Designing a minibinder for chicken extracellular fatty acid-binding protein

The starting design is a 63-residue minibinder that sets two helices and their connecting loop against the extracellular fatty acid-binding protein of Gallus gallus. All structures and binding outcomes here are computed predictions, not measurements.

Target sequence: AATVPDRSEVAGKWYIVALASNTDFFLREKGKMKMVMARISFLGEDELEVSYAAPSPKGCRKWETTFKKTSDDGELYYSEEAEKTVEVLDTDYKSYAVIFATRVKDGRTLHMMRLYSRSREVSPTAMAIFRKLARERNYTDEMVAVLPSQEECSVDEV

Starting binder: MKKKKLTKKEKEERKRKYMYFAFLRIMMGDSKEIEDEDLDEEELEILKEAYEKLWEELEKEQR

Folding the sequences together gives this model.
Amino acid sequence: AATVPDRSEVAGKWYIVALASNTDFFLREKGKMKMVMARISFLGEDELEVSYAAPSPKGCRKWETTFKKTSDDGELYYSEEAEKTVEVLDTDYKSYAVIFATRVKDGRTLHMMRLYSRSREVSPTAMAIFRKLARERNYTDEMVAVLPSQEECSVDEV
Amino acid sequence: MKKKKLTKKEKEERKRKYMYFAFLRIMMGDSKEIEDEDLDEEELEILKEAYEKLWEELEKEQR
């Protein structure tokens, strides 16, 4: 069975370079979305914090989410404050990660997929893996948005 | 300074802006309470309404 990677292999800066969603709103508005920057920091053995920075209509939007690991093999994480479950579908730990996320709020459920990358330039190989896994979960290629790079909103502020 | 009355077109653009803002909050898992946003009362009501409506619509579309 696959082993959980060393914490240092996933910590640090990532970019969310692609999303998949099957909703009409997303399909209509995906062209406005830009790359989201994320930073992963460990708070303890089974707890991590992800800091996010994204361009928004109200300027550079920053927030943090704390996740706790819910399985021993490192595939599932849960955040109580965001009401969000994150499953790592595939990763090489050093360049990309494909994430399936589910949010549940007030009995409502939303799912999506995200491609995390260490680089602002999207690897064609990582994108192909992302699209393959998305199709397996019934997201068509049209339901994928590749997010353009942006320089105005970063978690790396001095 | 007095708040200007918005035209119908401007109200639609504002509503679209807040629908998109709500969408970003939902898609990215932003956990900040809507009431804690740095917005005036009118803007908070618009965002709150957009957030609830969008959550409902997104959920229905994913069945």

In the binder's first helix, F23 rests on target F25, F26 and M33, while M27 and M28 reach the target's strands. In the second, W55 and L58 lie against target L110. Each mutant adds swaps to the baseline, the best binder so far, and is compared with it.

Problem: Which is predicted to bind more tightly, E59H+E61Y or the baseline?

Solution: Neither, so the baseline stays. In the second helix, Y61 hydrogen-bonds to target D24 without glutamate's like charge, while position 59 remains marginal. The pose shifts and binder Q62 loses its hydrogen bond to target T109, so gains and losses may cancel.

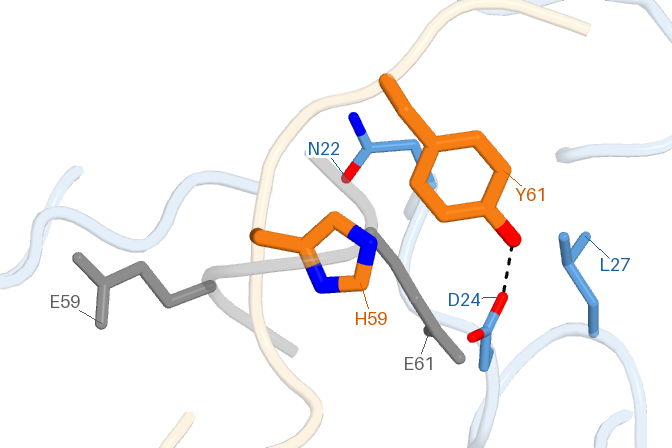
E59H+E61Y near target N22, D24 and L27, with the old binder overlaid on the new pose, old side chains gray, new ones orange and target residues blue. Each close-up shows one of several predicted models, with close polar atoms joined by dashes; the discussion ignores those that don't recur across predictions.

Problem: Does G29I+E52N+E56Q reduce predicted affinity?

Solution: No, it seems steady, and the baseline stands. In the loop, I29 packs against target Y52 and W63 where glycine made only glancing contacts, but binder D30 leaves W63. The second-helix swaps have no lasting target contact before or after.

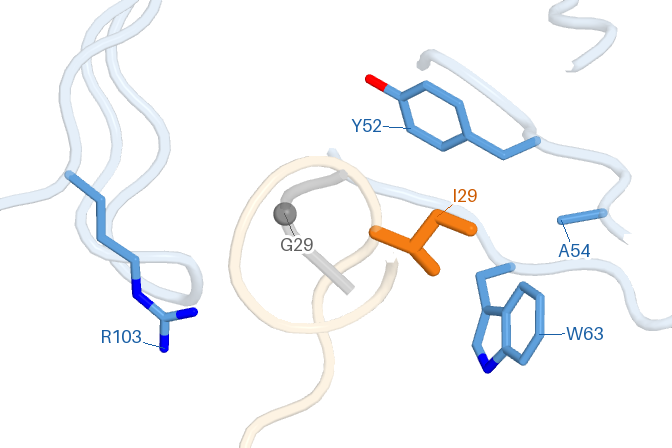
G29I beside target Y52, A54, W63 and R103.

Problem: Summarise the predicted consequence of M28L+D30V.

Solution: Modelled binding is unaltered, and neither swap is kept. At the first helix's end, L28 trades target V36 for I16, Y52 and R114. Loop residue V30 touches target W63, as aspartate did. Binder W55 and L58 lose target L110, possibly offsetting the new packing.

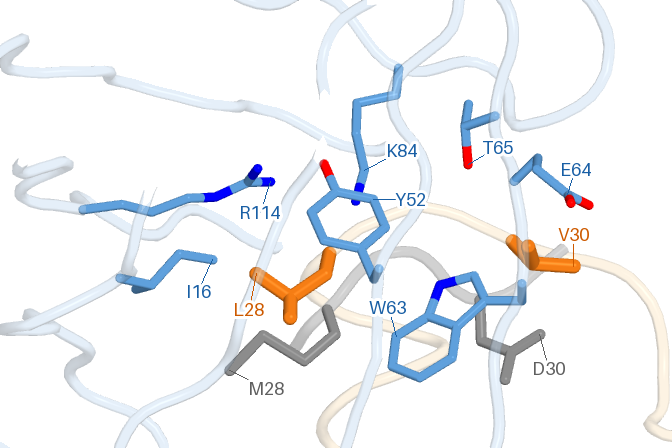
M28L+D30V among target I16, Y52, W63 and R114.

Problem: Is M19L+Q62S tolerated without loss of predicted affinity?

Solution: No, predicted affinity falls, and the baseline stays. First-helix M19 had rested on target F25, and Q62, near the binder's end, had hydrogen-bonded to the backbone of target T109. The mutant cannot be placed reliably, so either swap could be responsible.

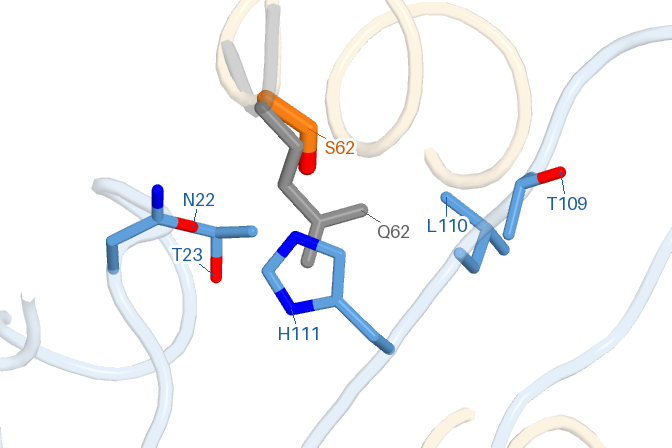
Q62S near target T23, T109 and L110.

Problem: Would M28I be expected to weaken binding?

Solution: No, the prediction is equivalent, and the baseline holds. Isoleucine keeps methionine's contacts with target V36 and W63 and adds L19. This hydrophobic pocket seems to accept several side-chain shapes.

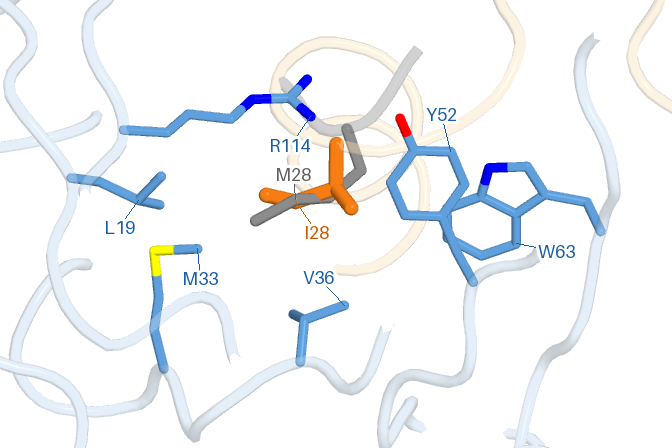
M28I among target L19, V36, W63 and R114.

Problem: Compare K17E+F23Y with the baseline: which is modelled as tighter?

Solution: The mutant, which becomes the baseline. In the first helix, Y23 retains phenylalanine's packing, adds target M112 and hydrogen-bonds to target S21. E17 touches target P57, as lysine did. A ring bearing a hydroxyl plausibly suits this polar-edged patch, but neither swap is tested alone.

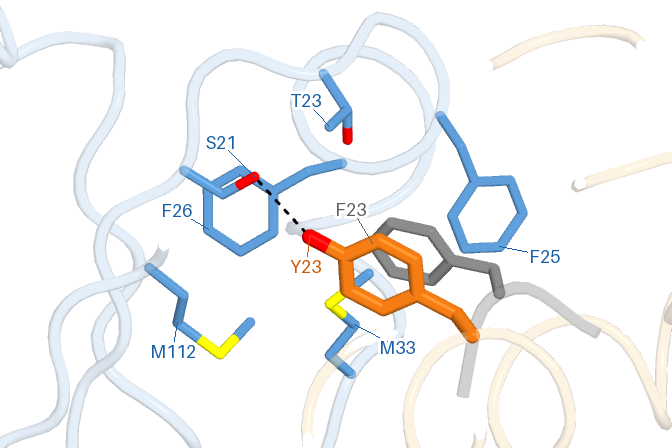
F23Y with target S21, F25, F26, M33 and M112.

Problem: Does E43Y+W55Q+L58K lower predicted affinity?

Solution: Yes, sharply, and the swaps are dropped. Along the second helix, E43 had touched target K58, W55 target K105 and L110, and L58 target T23 and L110. No dependable pose emerges. Replacing hydrophobic cover on L110 with polar groups is a likely cause, though E43Y may contribute.

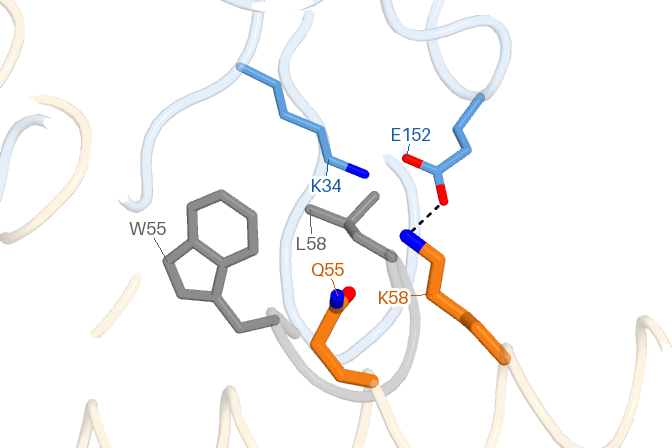
W55Q+L58K with target K34 and E152, the old binder overlaid on the new pose.

Problem: What does D30M+E61L do to modelled binding?

Solution: It greatly reduces it, so the baseline remains. Binder D30 had touched target W63, and E61 had hydrogen-bonded to the backbone of target D24. The new placement is uncertain. Earlier mutants lose either acid harmlessly, so the old contacts do not explain this drop.

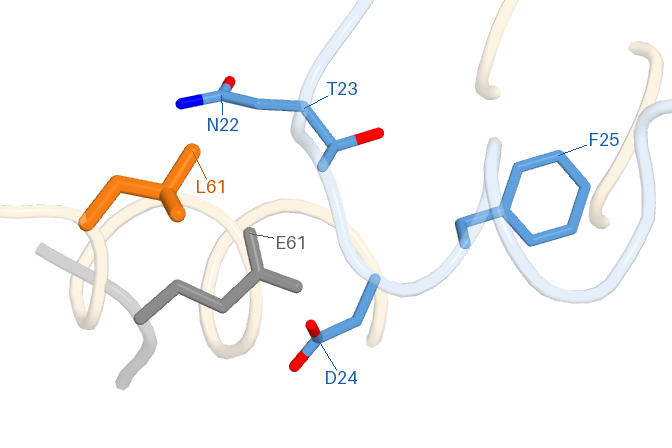
E61L near target N22, T23, D24 and F25.

Problem: Is R25Q+M28I+E43D tolerated?

Solution: Yes, with predicted affinity unchanged, and the baseline stays. The backbone hydrogen bond of first-helix position 25 moves from target R103 to K84. I28 remains in its pocket but loses target W63, and D43 turns a contact with target K58 into a salt bridge. Binder Y23 loses its bond to target S21, suggesting that bond is dispensable.

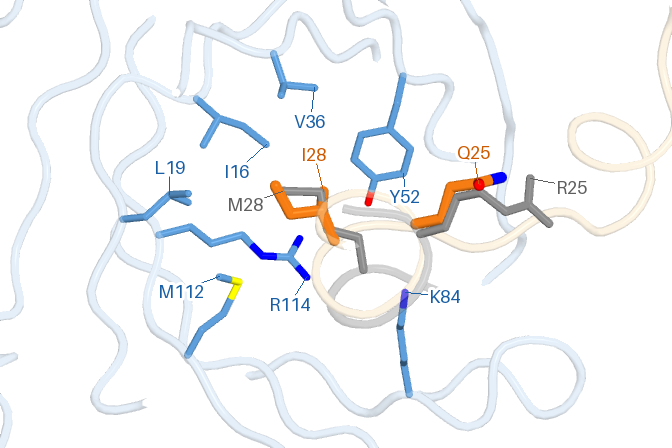
R25Q+M28I near target I16, Y52, K84 and R114.

Problem: Might K8P+M19K+K32N make a weaker binder?

Solution: No, it is predicted slightly stronger and becomes the baseline. Loop residue K32 had only grazed the target, whereas N32 hydrogen-bonds to target R103 and lies against K105. Shedding a positive charge may ease the approach to these basic residues, though the swap is not isolated. In the first helix, K19 keeps methionine's contact with target F25, and position 8 stays outside the interface.

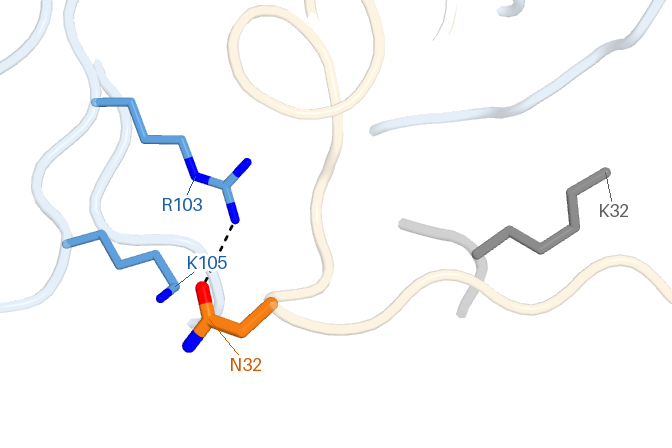
K32N beside target R103 and K105, the old binder overlaid on the new pose.

Problem: Which has the higher predicted affinity, Y20I+M28I+Q62N or the baseline?

Solution: They look equivalent, so nothing is carried forward. First-helix I20 loses tyrosine's hydrogen bond to the backbone of target K34 but packs against target F25, E29, K32 and M33. I28 still occupies its pocket, and N62 settles closer against target R108. Binder L24 loses target V36 and W63, perhaps balancing those gains.

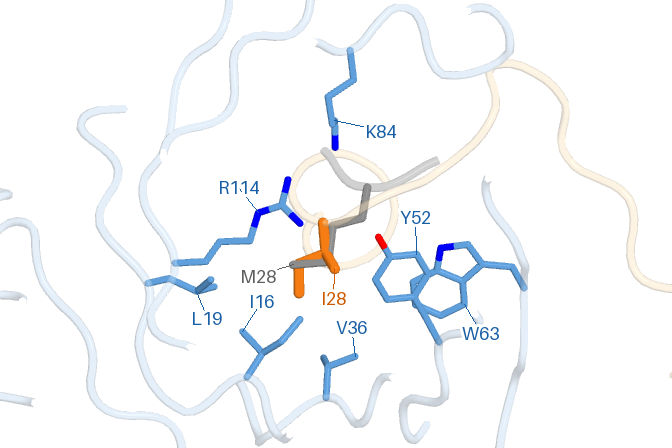
M28I among target I16, L19, V36 and Y52.

Problem: Does F21Y+K60R reduce computed affinity?

Solution: No, it seems to increase, making this the baseline. First-helix Y21 keeps target S56, R61 and W63 but loses A54, while second-helix position 60 makes no stable contact either way. Elsewhere, binder Y20, M27 and W55 gain target K34, H111 and R103, respectively. The swapped residues' own contacts do not explain the gain, which may reflect better overall seating.

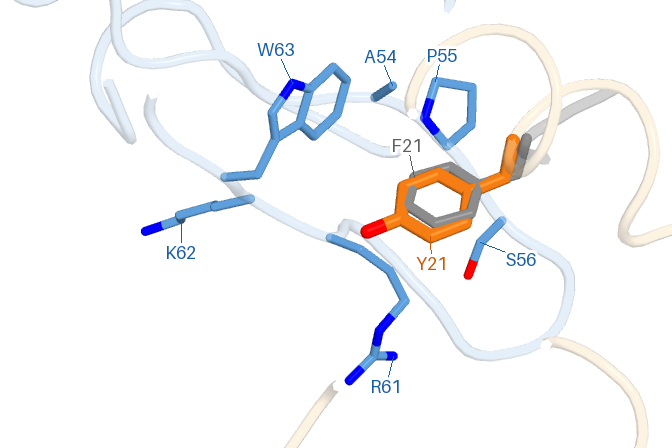
F21Y beside target A54, S56, R61 and W63.

Problem: Summarise the predicted effect of M28I+D30P+Q62N.

Solution: Modelled binding is much reduced, and the baseline holds. Binder D30 by now hydrogen-bonds to target T65, S79 and the T66 backbone, and forms a salt bridge with target K84. Proline exchanges all this for contact with target W63 and restricts the loop's backbone. I28 keeps most of its pocket, and N62 still bonds to target R108. Those two swaps are tolerated together on an earlier baseline, making D30P the likeliest cause.

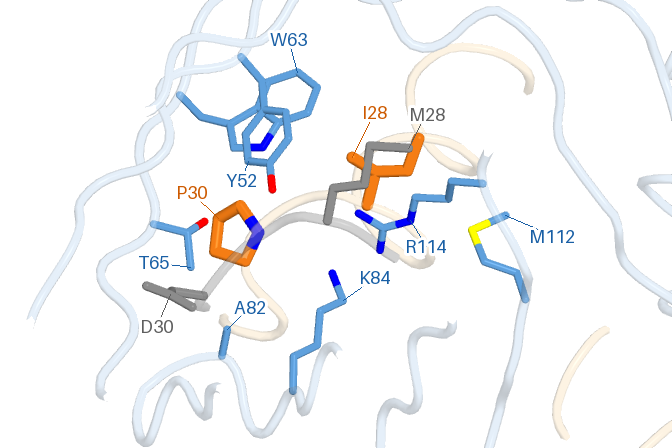
M28I+D30P near target Y52, W63, T65 and K84.

Problem: Can the binder take R25Y+I26D+M27S without losing predicted affinity?

Solution: No, the predicted loss is large, and the swaps are discarded. In the first helix, R25 had touched target W63, the I26 backbone had bonded to target R103, and M27 had nestled against target L110, H111 and M112. The mutant has no trustworthy pose. Small polar residues at 26 and 27 may undo the hydrophobic fit, but the three effects cannot be separated.

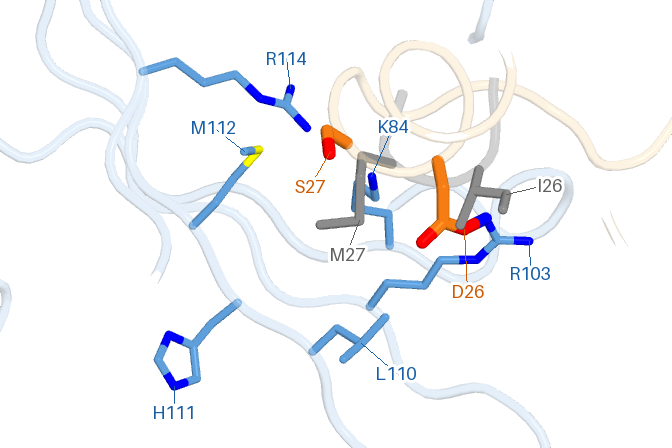
I26D+M27S near target R103, L110, M112 and R114.

Problem: Would E59L give a weaker binder?

Solution: No, it is predicted slightly stronger and is kept. Second-helix E59 had formed a salt bridge with target K105 but sat near acidic target D106. Leucine packs against target K105 and R108, and its backbone hydrogen-bonds to R108. Relieved repulsion and added packing apparently outweigh the lost bridge.

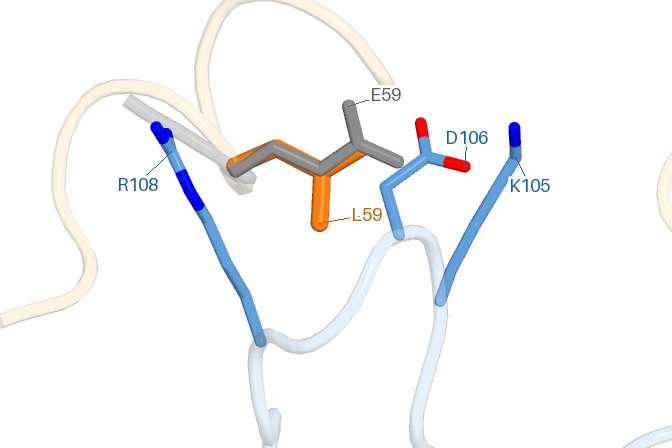
E59L beside target K105, D106 and R108.

The best design carries K8P+K17E+M19K+F21Y+F23Y+K32N+E59L+K60R and is predicted, with a confidently modelled interface, to bind far better than the start: MKKKKLTPKEKEERKREYKYYAYLRIMMGDSNEIEDEDLDEEELEILKEAYEKLWEELLREQR

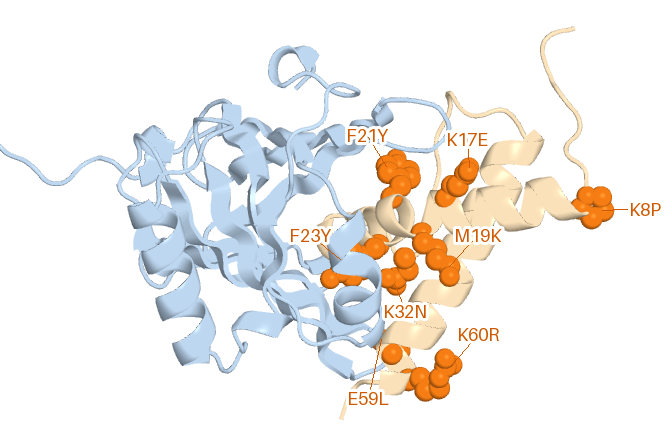
The final complex, with the target pale blue, the binder pale orange and side chains that differ from the start as orange spheres.

The predictions favor a first helix with aromatic residues at 21, against target R61 and W63, and at 23, against target F25, F26 and M33. Tyrosine accompanies gains at both. They favor methionine at 27 and a hydrophobic residue at 28, where methionine, leucine or isoleucine can serve. In the loop, they favor aspartate at 30 facing target K84 and a neutral polar residue at 32 facing target R103. In the second helix, they favor hydrophobic residues at 55, 58 and 59, covering target L110 and the long side chains of target K105 and R108. They disfavor proline at 30, polar replacements at 26 and 27 or at 55 and 58, and the pairs M19L+Q62S and D30M+E61L, although each of these warnings rests on combined swaps.